The target is a winged helix-turn-helix transcriptional regulator from Enterobacteriaceae, or possibly one domain of it. The site is mostly helical, with adjoining strand and loop residues, and mixes hydrophobic and charged side chains.

Target sequence: MAEGAKILGDRWVLLILREAFYGVTRFETMQTHTHITRQTLTTRLKTMTEMGLLRKVPYREAGARERYEYVLTDKS

Starting 85-residue minibinder: NEEDLRILLEILKFFAKRNPGSKAGRIARKLSRKIEKILNSGDFSIKDLKTILKLLEELAKIAPKSKLFKFLLKVFKSMLKEMQQ

Structure prediction before any mutation:
């Protein structure tokens, strides 16, 4: 069994990190800026949250259903 | 590969700007200058990648609570592995 694909998502995580450093927190904005597929972006945000690079923050606009933002965890 | 360096450069500049007097900030600026030189020359080699990894390892030691540098180290170790094929 060959599992050589495990590393292939790391470029996309770098792109997401760049977005987060520039203050982008919302899924759809990240997708528009990076052109990452919805499926890949979903997977990478989940992984980055589990690793502790991002935290998932609920937000709500008036009259809208609850949504989530992804915010850098502060380090330095 | 070159785009990954540009992303790393942006992250390091942000970090250095927020930590101007610290040892980690000084190393981040050193790494930023190395990356700028690579990008300006257009040559990105395995030797350059190993230099970047060495400086990232140093940053991770100095800021052990930082998940950012440990993560960046992982990413660029994966890149080195791919380039050596």
């Amino acid at each position: 069994m060959a599992e050589g694909a495990k590393i292939l998502g790391d470029r996309w995580v770098l792109l997401i990190l760049r977005e987060a450093f520039y203050g982008v927190t919302r899924f759809e904005t990240m997708q528009t800026h990076t052109h990452i597929t919805r499926q890949t972006l979903t997977t990478r945000l989940k992984t980055m949250t589990e690793m502790g690079l991002l935290r998932k923050v609920p937000y709500r606009e008036a009259g809208a259903r609850e949504r989530y933002e992804y915010v850098l965890t502060d380090k330095s | 590969n070159e785009e990954d360096l540009r992303i790393l450069l942006e992250i390091l500049k942000f970090f250095a700007k927020r930590n101007p007097g610290s040892k980690a900030g000084r190393i981040a600026r050193k790494l930023s200058r190395k990356i700028e030189k690579i990008l300006n020359s257009g040559d990105f080699s395995i030797k350059d990648l190993k230099t970047i990894l060495k400086l990232l390892e140093e940053l991770a030691k100095i800021a052990p609570k930082s998940k950012l540098f440990k993560f960046l180290l992982k990413v660029f170790k994966s890149m080195l592995k791919e380039m050596q094929q």

All structures and binding outcomes described here are computed rather than measured. Each step modifies the template, the best design so far, which is replaced only when a variant ranks higher.

## Step 1: I7V, K65R

In binder helix 1, Ile7 rests against target Leu14, Leu15 and Arg18, while the binder's loop residue Lys65 grazes target Lys75. The pair is predicted to be neutral and is not kept. The variant cannot be placed reliably, so this apparent tolerance is uncertain.

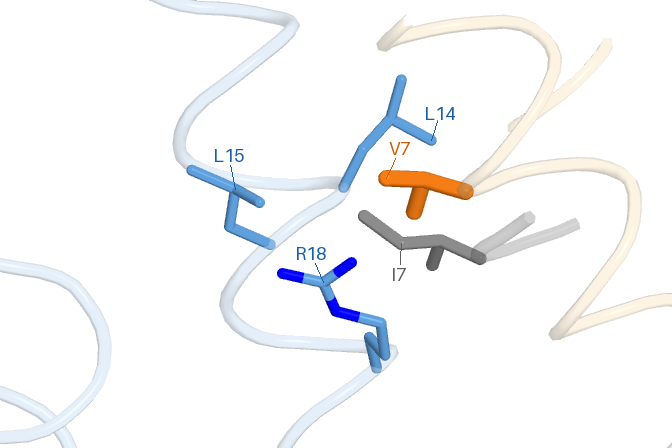
I7V beside target Leu14, Leu15 and Arg18, with the old side chain gray, the new one orange and target residues blue. These views use one predicted model apiece and draw its polar contacts as dashes; the text goes by what most predictions agree on, which may be fewer bonds.

## Step 2: E10Q

Binder Glu10, in helix 1, forms a salt bridge with target Arg18 and contacts target Tyr22. The uncharged amide ranks about level with the template, which stays. Its binding geometry is unresolved, leaving the result unexplained.

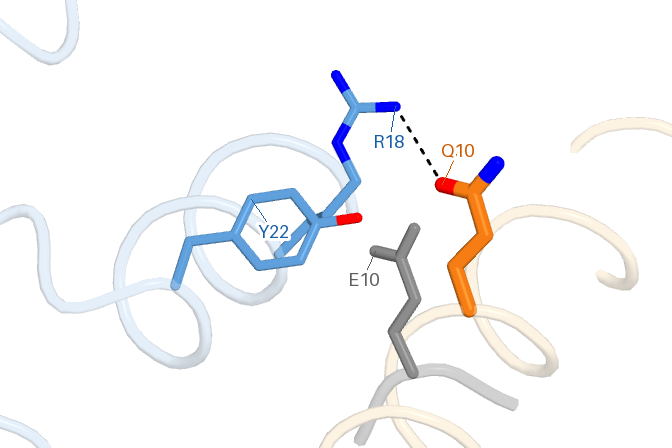
E10Q with target Arg18 and Tyr22.

## Step 3: D4N

Early in helix 1, binder Asp4 pairs with target Arg11 and touches target Leu14. The substitution is computed to be neutral and is set aside. Asparagine still touches both, and binder Glu3 takes up a salt bridge to target Arg11, possibly compensating for the one lost.

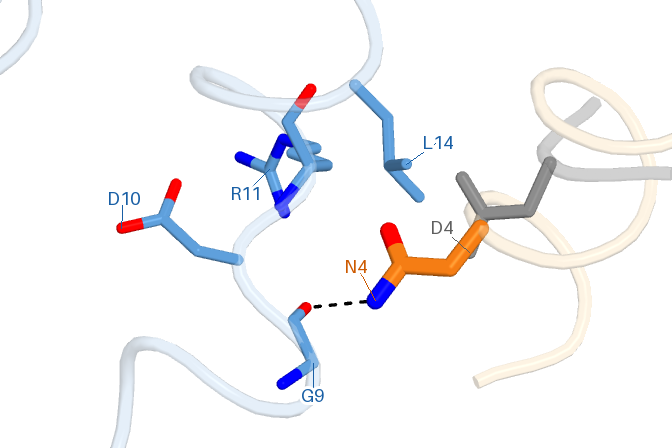
D4N near target Arg11 and Leu14.

## Step 4: S66V, F71Y, S78R

Phe71 of binder helix 4 sits against target Val13, Leu17, Met51 and Leu53. The binder's Ser66 brushes target Lys75, and its Ser78 has no stable partner. The variant outperforms in silico and becomes the template.

The binder shifts, and its Tyr71 keeps those neighbors except Leu17. Binder Val66 and Arg78 lightly touch target Asp74 and Ile7, respectively, and binder Ile11 reaches target Arg18. Better seating may explain the gain, but no single substitution can be credited.

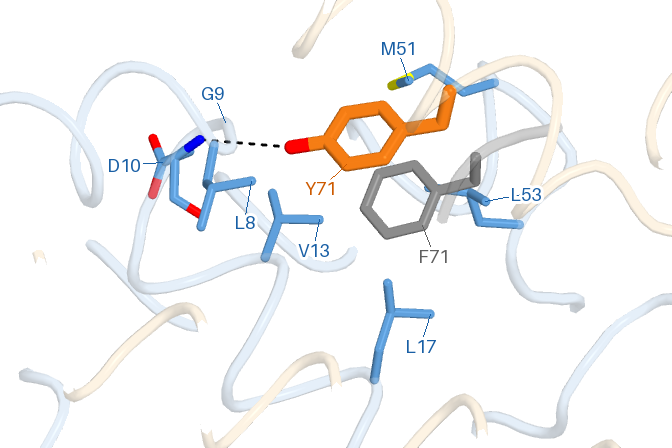
F71Y among target Val13, Leu17, Met51 and Leu53.

## Step 5: L5F, L68F

Binder Leu5 makes no lasting target contact, whereas Leu68, in helix 4, meets target Phe21. The ranking hardly moves, and the template stands. Binder Phe5 remains unengaged and Phe68 adds target Leu17, so extra contact alone need not bring a predicted gain.

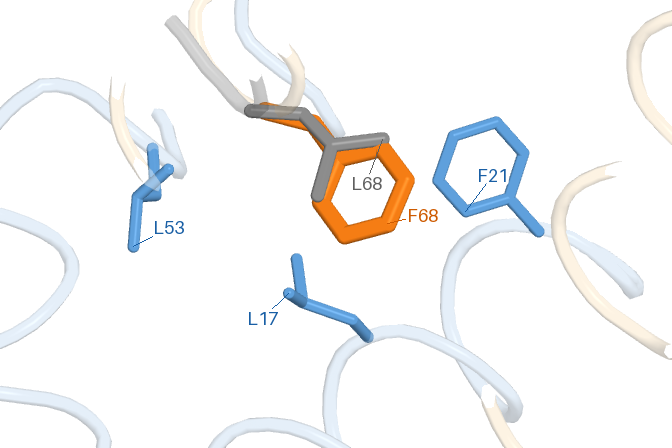
L68F with target Leu17, Phe21 and Leu53.

## Step 6: F14Y, Y71I

Binder Phe14, in helix 1, lies against target Phe21 and Tyr22, and binder Tyr71 covers target Val13, Met51 and Leu53. The pair is predicted to be strongly deleterious and is dropped. No dependable complex emerges. Branched isoleucine may fit poorly where a flat ring sat, though F14Y could also contribute.

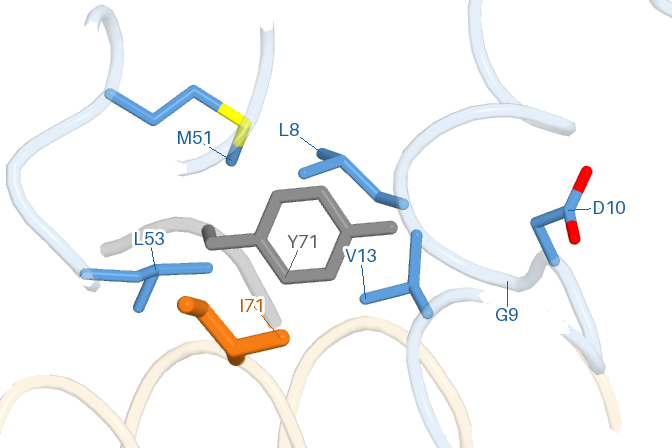
Y71I facing target Val13, Met51 and Leu53.

## Step 7: F15W, Y71K, M79H

On the binder, Phe15 skims target Phe21, Tyr71 occupies the same hydrophobic patch, and Met79 contacts target Ile7. This variant ranks far lower and is discarded. Its placement is uncertain. Putting lysine's charge against nonpolar residues is a plausible cost, but the three effects cannot be separated.

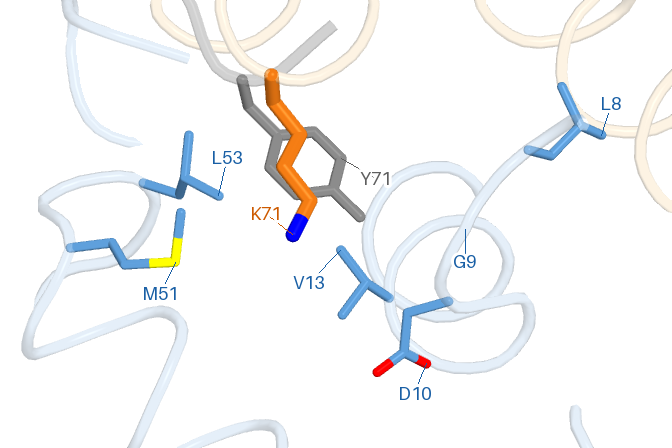
Y71K beside target Val13, Met51 and Leu53.

## Step 8: D4I, E82R

Binder Asp4 still bridges to target Arg11 and touches target Leu14, while Glu82, late in helix 4, lacks a steady contact. The variant is predicted to bind more tightly and is adopted.

In a shifted pose, binder Ile4 lies against the same two residues and binder Arg82 meets target Ile7. Target Asp10 now has a hydrogen bond from binder Tyr71 and a salt bridge with binder Arg78. Added nonpolar contact, the charge reversal or both may favor this arrangement.

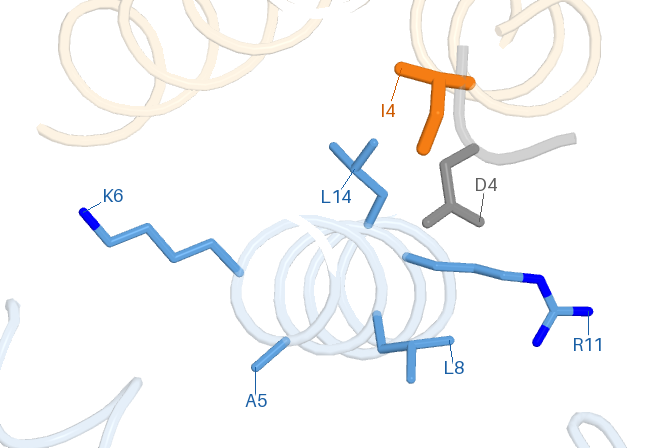
D4I near target Leu8, Arg11 and Leu14.

## Step 9: R18E, R78Y, R82H

Binder Arg18 lightly touches target Phe21, Leu72 and Lys75. Binder Arg78 engages target Lys6 and Asp10, and binder Arg82 contacts target Ile7. Replacing all three is computed to be highly unfavorable, so the arginines stay. No reliable structure results, but tyrosine cannot preserve the salt bridge to target Asp10, which may be part of the loss.

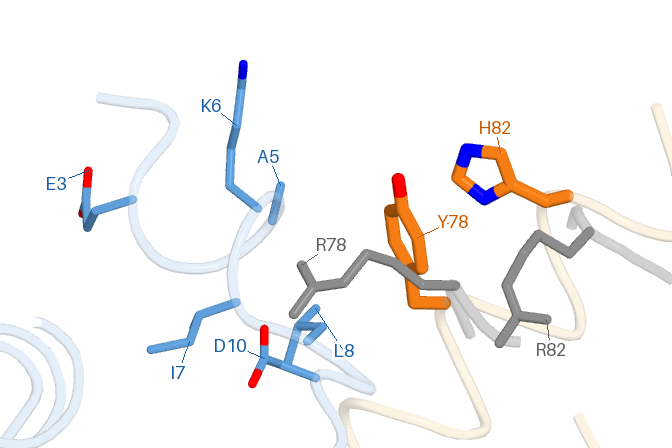
R78Y and R82H with target Lys6, Ile7 and Asp10.

## Step 10: I11Q, R18K, L72R

Ile11, in binder helix 1, nestles against target Leu14, Leu17 and Phe21. Binder Arg18 has only its glancing contacts, and binder Leu72 just reaches target Leu14. The variant greatly underperforms in silico and is rejected. Its pose is undetermined. Polar groups at positions 11 and 72 probably suit this nonpolar surface poorly, although neither is tested alone.

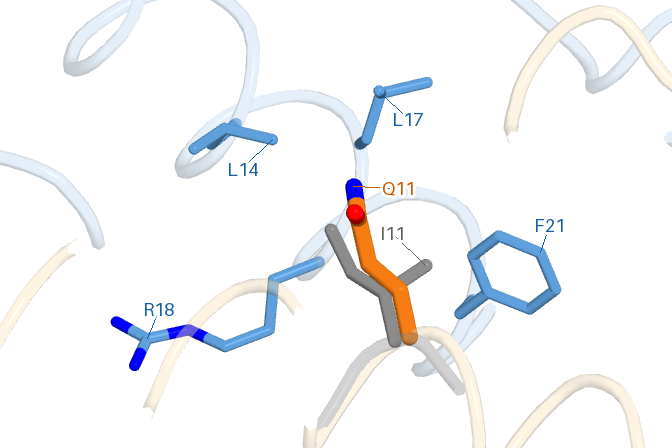
I11Q, laid onto the template's pose, with target Leu14, Leu17, Arg18 and Phe21.

## Step 11: K67V

Binder Lys67, at the start of helix 4, leans on target loop residue Gly52. The variant is predicted to bind more weakly, and lysine is retained. Valine contacts target Leu53 and Thr73 instead, while binder Tyr71 and Arg78 lose their polar bonds to target Asp10. The cost may therefore arise farther along the helix.

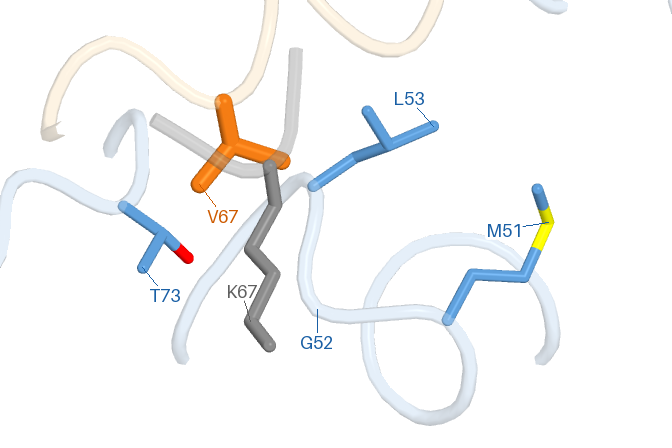
K67V near target Gly52, Leu53 and Thr73.

## Step 12: I4S

Binder Ile4 contacts target Arg11 and Leu14. Serine ranks lower and is not kept. It touches target Leu8 in a shifted pose that again lacks both bonds to target Asp10. Since aspartate and asparagine rank alike, hydrophobic bulk here may matter more than simply removing a charge.

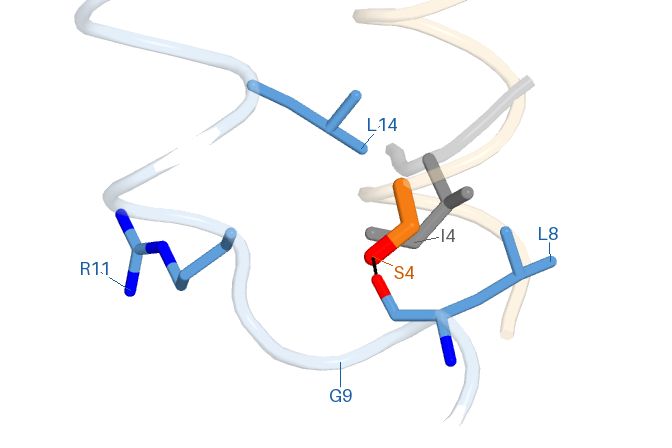
I4S with target Leu8, Arg11 and Leu14.

## Step 13: F15Y, Y71W, R82Q

Binder Phe15 grazes target Phe21, binder Tyr71 spans the hydrophobic patch and target Asp10, and binder Arg82 meets target Ile7. The combination is predicted to be deleterious, leaving the template unchanged.

Binder Tyr15 settles on target Phe21, and binder Gln82 contacts target Glu3. Binder Trp71 packs broadly but lacks the hydrogen bond to target Asp10, one possible cause of the decline.

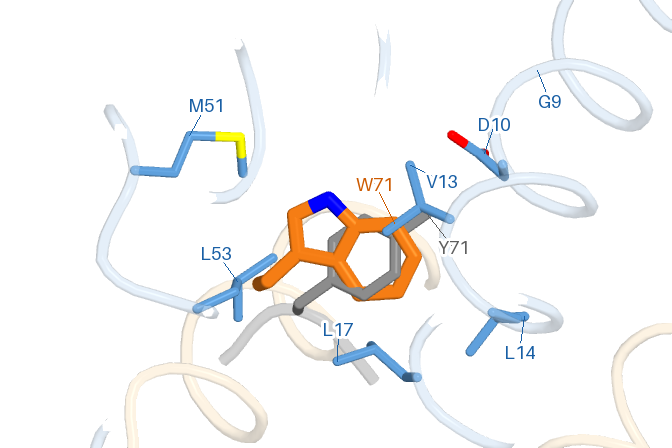
Y71W among target Asp10, Val13, Leu14, Leu17, Met51 and Leu53.

## Step 14: Y71L

Binder Tyr71 hydrogen-bonds to target Asp10 and contacts target Val13, Leu17, Met51 and Leu53. Leucine is computed to be very unfavorable and is discarded. No trustworthy pose is available, but this isolated substitution suggests that hydrophobicity is insufficient without the ring's reach or its hydroxyl.

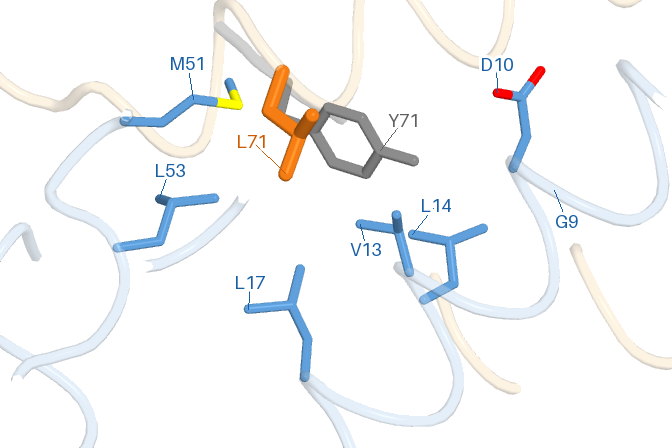
Y71L with target Asp10, Val13, Leu17, Met51 and Leu53.

## Step 15: F15W

Binder Phe15, in helix 1, makes only marginal contact with target Phe21. Tryptophan is predicted to be beneficial and enters the template.

The larger ring rests on target Phe21 and hydrogen-bonds to the backbone of target Ser76, apparently outweighing a lost hydrogen bond between binder Glu10 and target Tyr22. The decline in step 7 thus probably reflects the accompanying substitutions.

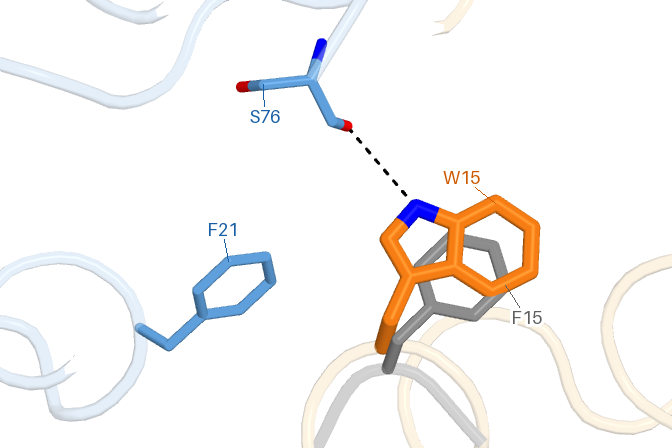
F15W beside target Phe21 and Ser76.

## Step 16: L8I

Leu8, in binder helix 1, scarcely reaches target Leu14. Its isomer ranks higher and is kept. Binder Ile8 and Tyr71 now both pack against target Leu14, and binder Ile7 gains target Arg18, although binder Ile4 loses its contacts and binder Leu68 leaves target Leu17. Branching nearer the backbone may improve the fit around target Leu14.

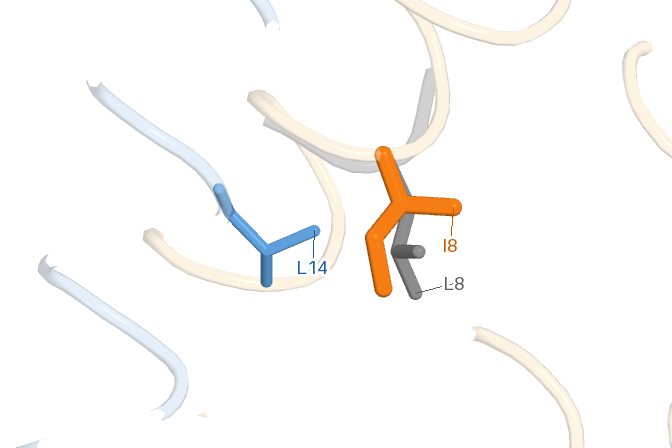
L8I with target Leu14.

## Final design

The best design carries D4I, L8I, F15W, S66V, F71Y, S78R and E82R. It ranks far above the start, and its interface is predicted with confidence.

Final sequence: NEEILRIILEILKFWAKRNPGSKAGRIARKLSRKIEKILNSGDFSIKDLKTILKLLEELAKIAPKVKLFKYLLKVFKRMLKRMQQ

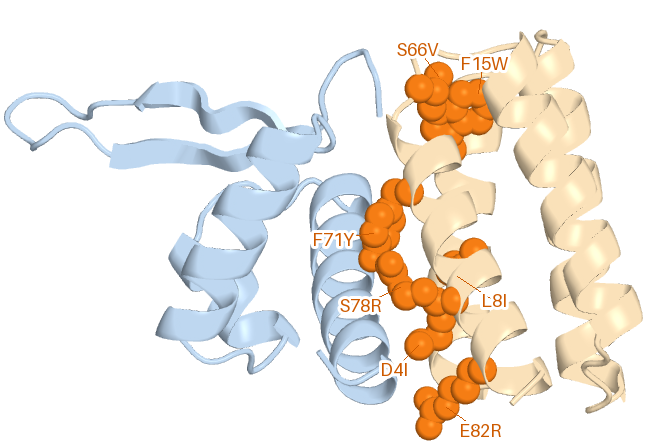
The final complex, with the target pale blue, the binder pale orange and side chains that differ from the start as orange spheres.

## What the target favors

Along binder helix 1, the predictions favor isoleucines at positions 7, 8 and 11 around target Leu14, followed by aromatics at 14 and 15 against target Phe21. Tryptophan at 15 also supplies a hydrogen bond to the target backbone. Binder Glu3 and Glu10 pair with target Arg11 and Arg18, though the charge at position 10 may be dispensable.

On helix 4, they favor tyrosine at 71, which covers target Val13, Met51 and Leu53 while bonding to target Asp10. Arginine at 78 pairs with the same aspartate and arginine at 82 meets target Ile7, although neither is tested alone.

The predictions argue against nonaromatic residues at binder position 71 and, less certainly, against tryptophan there or polar residues at 11 and 72. They also prefer isoleucine to serine at 4 and lysine to valine at 67, where each lower-ranking choice coincides with losing the bonds to target Asp10.